Client: The target is a nuclear transport factor 2 family protein from Allomuricauda: MQKEKNVHKMISKAKSLFMLVLVYFVTMSCNTMKINPSNEAYEVINSYYGSNGQKSFAKKTVDICQYTKGLDNLSAWQEANNDLGNYDRPKVDFQSMFSNEEFISVIREFVNQSTVQQRLDKNKLNGNIKLSQKAKSSISFPYIFTNNGTKYALMYEETYEGPESAAGGITIFRFEDGAWEDIFYLHLWIS

The starting binder is: MRPPLFALSEDPEVRRFFAAVARWGLAGPEAGLAAFPEPPSPEELELVRVLAERYRRFERERRGR

In silico complex, binder last:
């Protein structure tokens, strides 16, 4: 009876250690994967911001970890688009673009890439785009994917002026006629 | 310190409040107030107005207008 208790205790400790090792191994794999954004990711940034006058961003990409809850909900994106599309942008039919499973997969990869902080390479940015420690705006690297033969990108952007004056959201881009065009901006949070 | 409003909150009242802020910021107070099934309290109205002004400014700056 004492030997059985000791064996059960050891098995429980081994399960806890195994789970910690498994979690550590998974996070090590994600953290050790070289996320080397292609020149195409910089083409999204340059195409979108390069014609809009001077633009300034933080030198490091933003970590979006705290903003990801609910982000993979396709119907929530559709509701947001239906609500706001009449004011500023054409309506987008997300539910015809993606199955739920496809959308979950896309958002998961976007989040995986966008929770790893990296430095933007100023040599790959158009000259009107500046990197500054004093910049109020920060972006993620654009995540590029193909769906039904069309290229899209997701990019997070936030502006921080102080604890009660900040906002963030996600732009979807579509590649058409040799250029990246924003087709929707999900206003994700405001303070 | 007031916590941020999240558009994708699980709470439908928070989502409605965010929609009011966004509509007011983009299209004015009538559009924002239409998001409420009942008239908001004076405190809610002032918060929506303040956040809507910030929302409009952030949207304008993001778009370069």
């Amino acid at each position: 009876m004492q030997k059985e208790k000791n064996v059960h205790k050891m098995i429980s400790k081994a399960k806890s250690l195994f789970m910690l090792v498994l979690v550590y191994f998974v996070t090590m794999s994600c953290n050790t994967m070289k996320i080397n954004p292609s020149n195409e990711a910089y083409e999204v940034i340059n195409s979108y911001y390069g014609s809009n006058g001077q633009k300034s961003f933080a030198k490091k990409t933003v970590d979006i970890c705290q903003y990801t809850k609910g982000l993979d909900n396709l119907s929530a994106w559709q509701e947001a688009n239906n609500d706001l599309g009449n004011y500023d942008r054409p309506k987008v039919d997300f539910q015809s673009m993606f199955s739920n499973e496809e959308f979950i997969s896309v958002i998961r990869e976007f989040v995986n890439q966008s929770t790893v902080q990296q430095r933007l390479d100023k040599n790959k940015l158009n000259g009107n785009i500046k990197l500054s420690q004093k910049a109020k705006s920060s972006i993620s690297f654009p995540y590029i994917f193909t769906n039904n033969g069309t290229k899209y990108a997701l990019m997070y952007e936030e502006t921080y002026e102080g604890p009660e004056s900040a906002a963030g959201g996600i732009t979807i881009f579509r590649f058409e006629d040799g250029a990246w065009e924003d087709i929707f901006y999900l206003h994700l949070w405001i303070s | 310190m007031r916590p941020p409003l999240f558009a994708l909150s699980e709470d439908p009242e928070v989502r409605r409040f965010f929609a009011a802020v966004a509509r007011w910021g983009l299209a004015g107070p009538e559009a924002g107030l239409a998001a409420f099934p009942e008239p908001p309290s004076p405190e809610e109205l002032e918060l929506v107005r303040v956040l809507a002004e910030r929302y409009r400014r952030f949207e304008r700056e993001r778009r370069g207008r």

Consultant: All structures and binding effects here are predicted from computer models, not measured.

Client: In the first round, does R23->Q strengthen, weaken or preserve binding?

Consultant: Preserves it, by this estimate, so the starting design stays. In the binder's first helix, R23 forms a salt bridge with target D83 and rests against target Y87. Glutamine trades both for a hydrogen bond to D83's backbone, which may compensate.

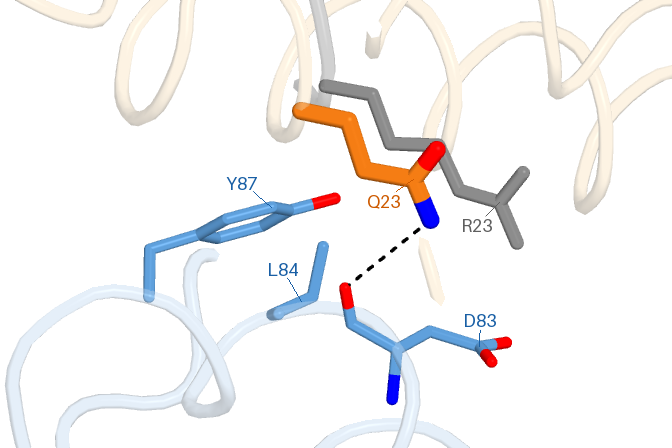
R23->Q near target D83, L84 and Y87, with old side chains gray, new ones orange and target residues blue. Here and below, any dashes link polar atoms that lie close in one sampled model; a bond that most other predictions lack is treated as absent in the text.

Client: Would F6->R + L8->G improve on the best design so far?

Consultant: No, a predicted setback. In the binder's opening loop, arginine keeps F6's contact with target Y67 but loses W189, while glycine gives up target L71 and L188. Both remove hydrophobic packing, so either could be responsible.

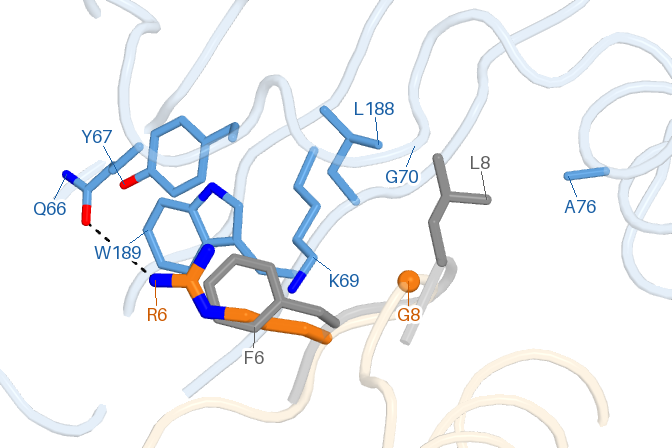
F6->R + L8->G near target Y67, L188 and W189.

Client: What's the verdict on F18->L + A19->Q?

Consultant: Neutral in the prediction, so neither is kept. In the first helix, F18 spans target H187, L188, W189 and I190, whereas leucine reaches only H187. Glutamine settles against target D83, which alanine merely grazes, perhaps offsetting that loss.

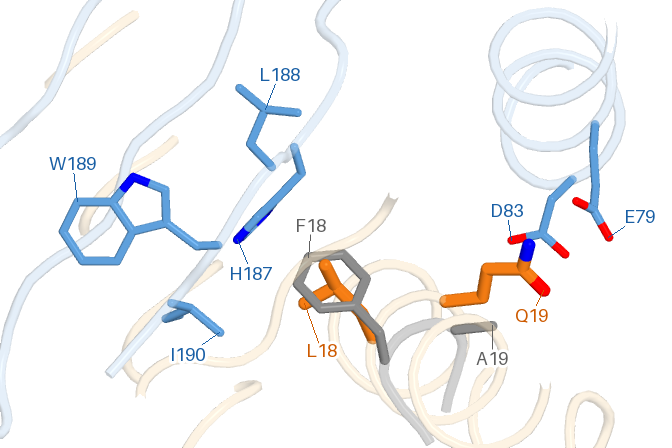
F18->L + A19->Q near target D83 and H187 through I190.

Client: Is A19->V worth it?

Consultant: Not for binding; little difference is expected. Valine also reaches target D83, but a nonpolar group probably gains little against an acid.

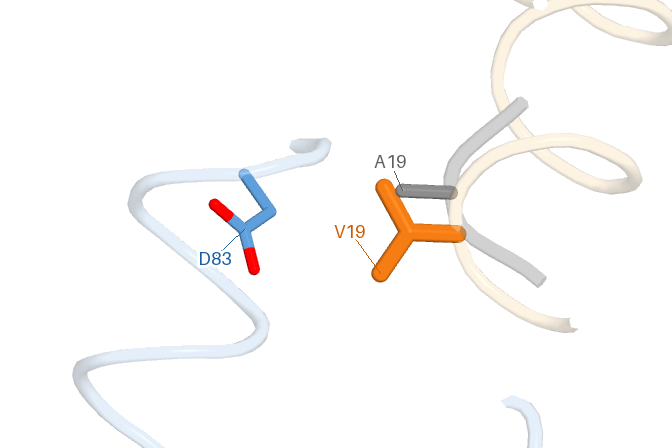
A19->V beside target D83.

Client: Does E61->R bind more tightly or more loosely?

Consultant: Neither; it's modelled to bind about as well. In the binder's third helix, arginine turns a like-charge encounter with target E161 into a salt bridge. Exposed charge pairs often yield little because water competes for them, which may apply here.

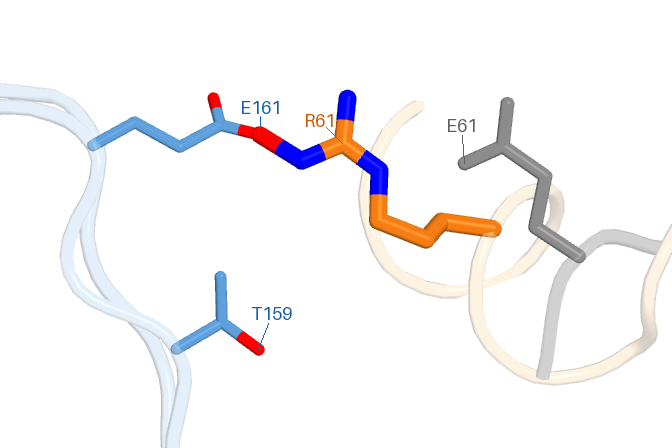
E61->R near target T159 and E161.

Client: What's your estimate for F18->L + R23->E?

Consultant: Binding weakens, by this estimate. Leucine only brushes the target patch that F18 covers. Glutamate finds target L84 and G85's backbone but loses D83 and Y87. Since F18->L is tolerated alongside A19->Q, an acid near target D83 is suspect, though this pair doesn't isolate it.

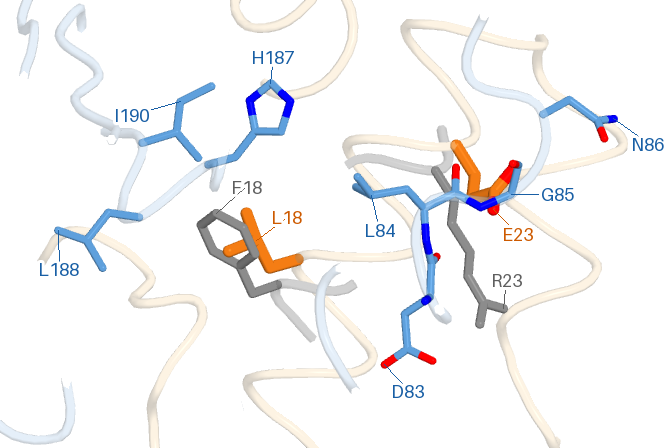
F18->L + R23->E near target D83, L84, G85 and H187.

Client: Would switching to L26->Y + R57->T be an improvement?

Consultant: No, the models indicate a setback. Tyrosine, in the first helix, retains leucine's contact with target Y87 and adds a hydrogen bond to target H187. Threonine, in the third, loses R57's salt bridge with target E161. That loss may outweigh the gain, or tyrosine may fit poorly.

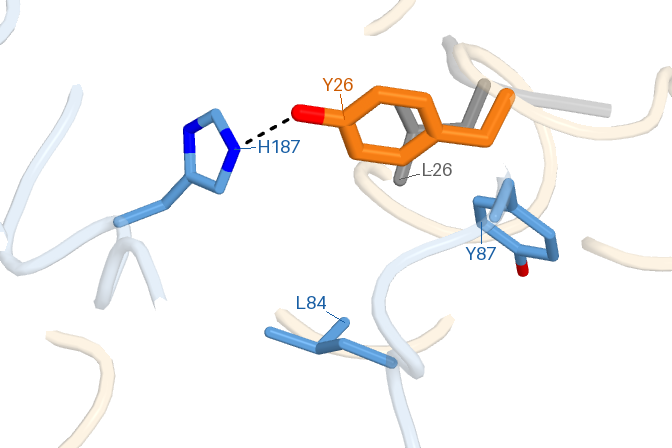
L26->Y near target L84, Y87 and H187.

Client: Your verdict on L8->Y?

Consultant: Unfavourable, with weaker predicted binding. Tyrosine keeps target L188 and hydrogen-bonds to target Y67's backbone, but loses leucine's contact with target L71. Together with the glycine variant, this suggests the site prefers a medium-sized aliphatic side chain.

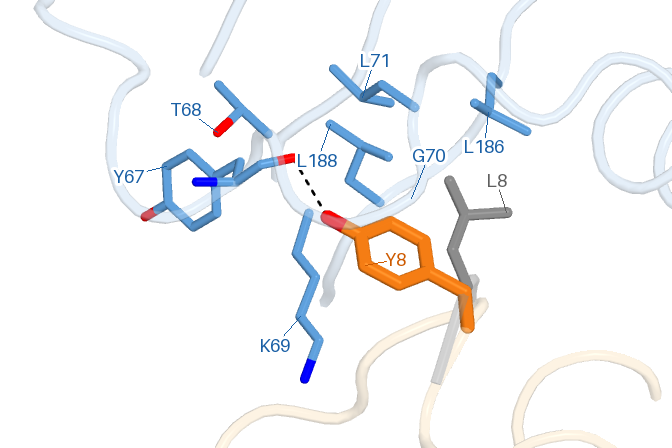
L8->Y near target Y67, L71 and L188.

Client: I'm thinking about A27->G + R54->K. Worth it?

Consultant: Probably, yes. A gain is predicted, making this the best design so far. Glycine, in the first helix, largely withdraws from target Y87. In the third, lysine keeps arginine's hydrogen bond to target E164's backbone, drops the one to S191 and lies against S165. The slimmer side chain may fit better, but the contacts don't clearly explain the gain or credit either change.

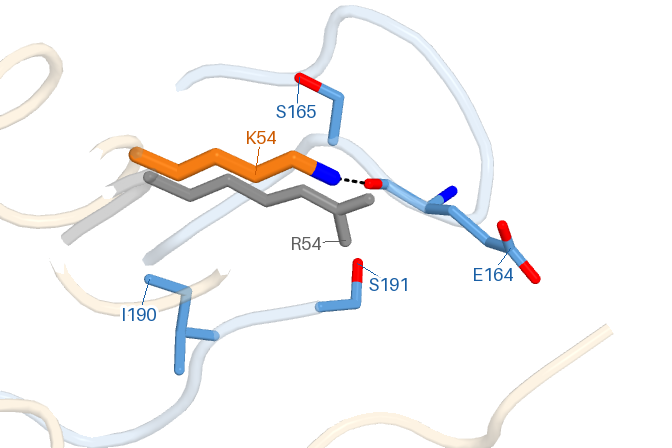
R54->K near target E164, S165 and S191.

Client: Is V21->M tighter or looser than that design?

Consultant: About the same in the models, so it isn't adopted. Methionine extends from the first helix onto target I190, which valine scarcely reaches. Binder F18 already touches I190, so more coverage may add little.

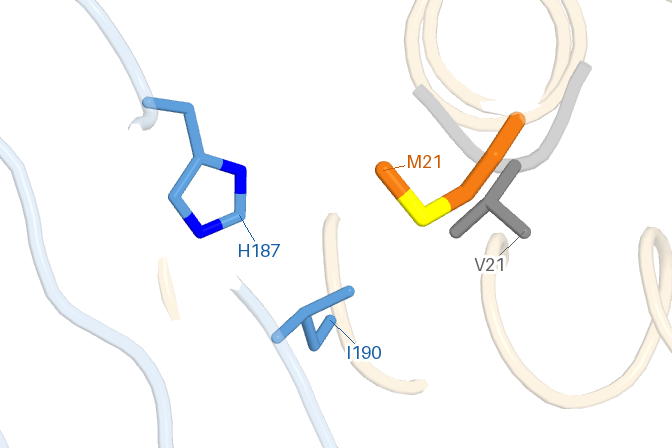
V21->M near target H187 and I190.

Client: Does E13->A + A22->R strengthen, weaken or preserve binding?

Consultant: Strengthens it, by this estimate, and both carry forward. Both lie in the first helix, where position 13 has no lasting target contact either way. A22 touches target L84; arginine retains that, adds A80 and forms a salt bridge with D83. Its long stem and charged tip plausibly suit this partly nonpolar, partly acidic helix, though E13->A may contribute.

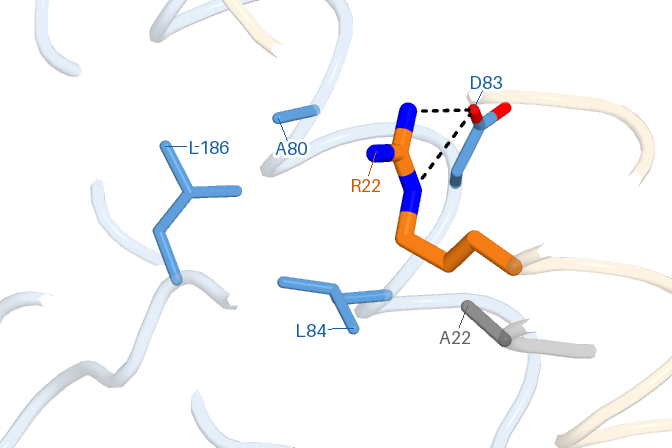
A22->R near target A80, D83 and L84.

Client: Would F17->R improve on the best design so far?

Consultant: Yes, a predicted improvement, and it's kept. Neither side chain at this first-helix position steadily touches the target. Elsewhere, binder R2 gains a hydrogen bond to target E164's backbone, and binder L51 meets target S191. The effect is presumably indirect, perhaps through the binder's shape or overall charge.

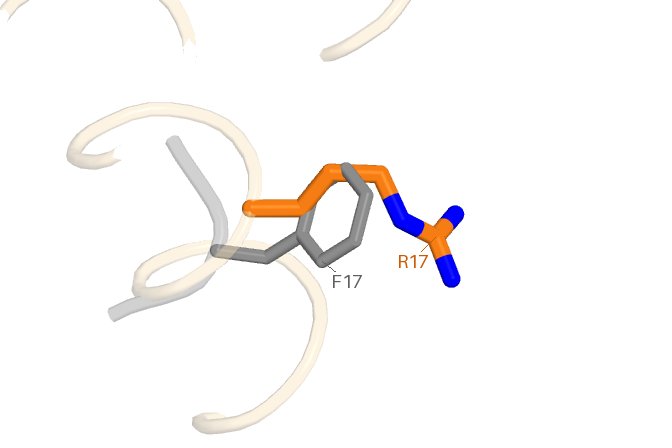
F17->R, with no target residue close enough to be drawn.

Client: And the verdict on P4->V + K54->R?

Consultant: Very unfavourable, with much weaker predicted binding. Valine adds a backbone hydrogen bond to target I190, which proline only skims. Arginine loses lysine's contact with I190 but gains a salt bridge with target E164, while binder R2 loses its hydrogen bonds and packing there. The arginines may compete, or removing proline may loosen the opening loop.

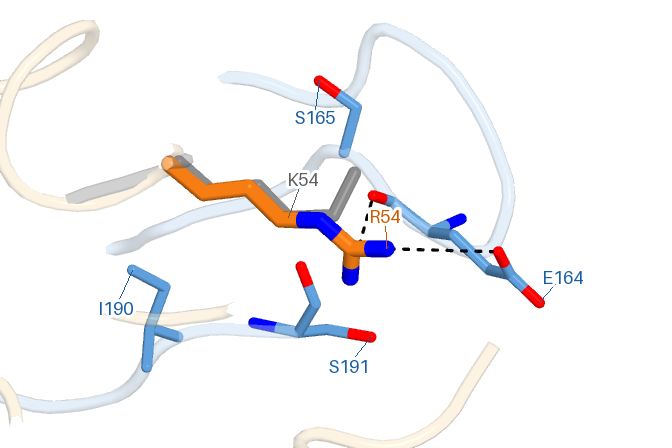
K54->R near target E164, I190 and S191.

Client: Is M1->Q + F58->M worth making?

Consultant: Probably not; binding is predicted to fall. At the binder's tip, glutamine touches target P163 just as methionine does. In the third helix, M58 retains target S165, A166 and A167 but loses T159, E161 and I190. Losing the broad aromatic face seems the likelier cause.

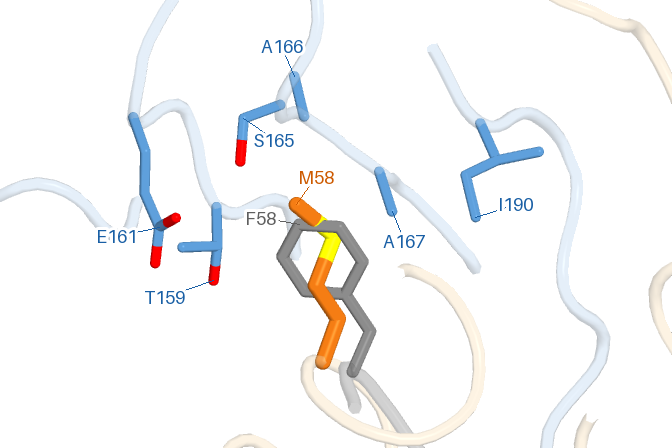
F58->M near target T159, E161, S165 through A167 and I190.

Client: Does R2->W + R23->K bind more tightly or more loosely?

Consultant: More loosely, in the prediction. In the opening loop, R2 holds target E164 through hydrogen bonds and a salt bridge; tryptophan hardly reaches it. Lysine keeps the salt bridge to target D83 but loses Y87. Since glutamine is tolerated at 23 in an earlier round, I suspect R2->W more.

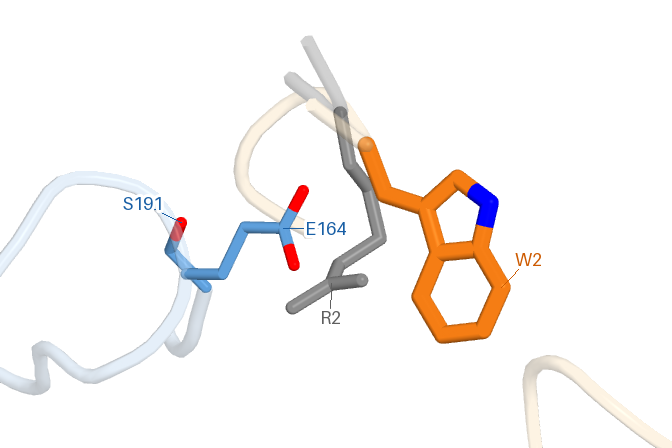
R2->W near target E164 and S191.

Client: What do you estimate for E10->S + Y55->E?

Consultant: Binding weakens sharply, by this estimate. In the opening loop, serine nearly loses glutamate's contact with target K69. In the third helix, E55 still touches target H187, but replaces an aromatic ring with a charge near hydrophobic target residues. Burying that charge could be costly, though either change may matter.

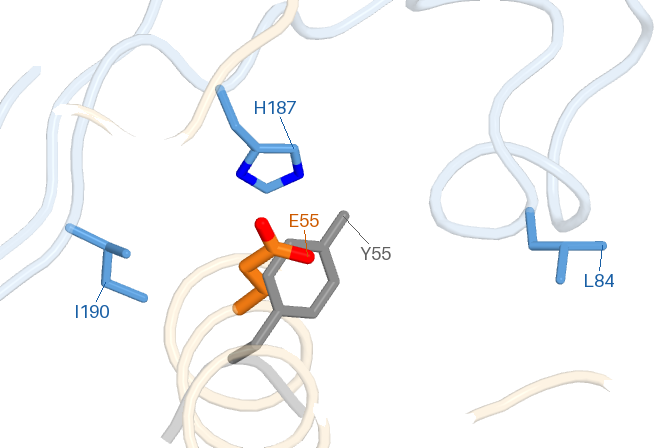
Y55->E near target L84, H187 and I190.

Client: Would F18->V + R62->H be an improvement?

Consultant: No, a large predicted setback. Valine loses F18's whole patch, target H187 through I190. In the third helix, histidine keeps target Y185, hydrogen-bonds to Y48 and removes arginine's positive charge near target R89. Binder R2 also loses hydrogen bonds to target E164. Valine may be too short where leucine sometimes suffices, but its effect isn't isolated.

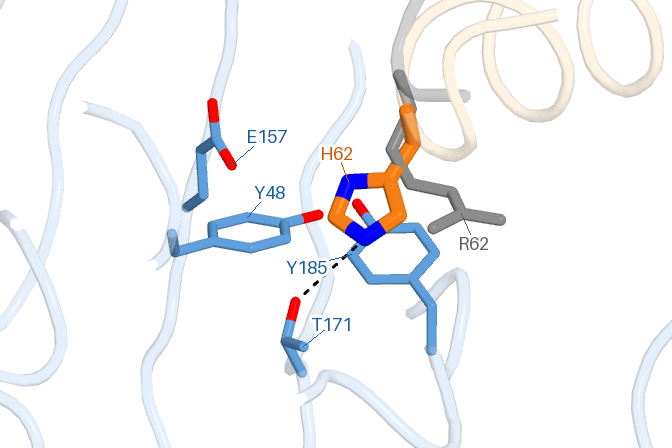
R62->H near target Y48, E157, T171 and Y185.

Client: Which design is best overall?

Consultant: The one carrying E13->A + F17->R + A22->R + A27->G + R54->K. It's predicted to bind far better than the start, with a confidently modelled interface: MRPPLFALSEDPAVRRRFAAVRRWGLGGPEAGLAAFPEPPSPEELELVRVLAEKYRRFERERRGR

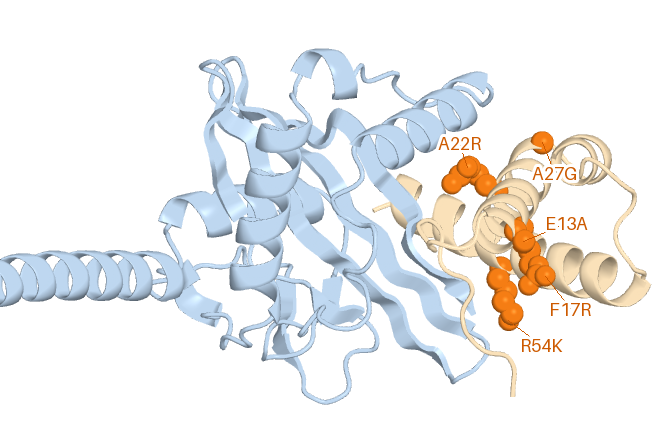
The whole final complex, target pale blue and binder pale orange, with side chains that differ from the start as orange spheres.

Client: What does this target want from a binder?

Consultant: The predictions favor a hydrophobic centre with positive charges around it. Binder L5 and A7 pair their backbones with target I190 and L188, while L8 supplies aliphatic packing against target L71 and L188. Aromatic side chains appear suitable at binder F6, against target Y67 and W189; F18, along target H187 through I190; Y55, against target H187; and F58, over target S165 through A167.

Around these, binder R2, R22 and R57 meet target E164, D83 and E161 respectively. Lysine at binder 54 and arginine at 17, away from the interface, also feature in the preferred design. Most of these preferences are inferred from paired changes.

The predictions argue against tyrosine or glycine at binder 8, drastically shrinking F18, losing the ring at 58, stripping the charge from R2 or R57, and placing acids at 23 or 55. Extra contacts at binder 19, 21 or 61 bring no expected gain.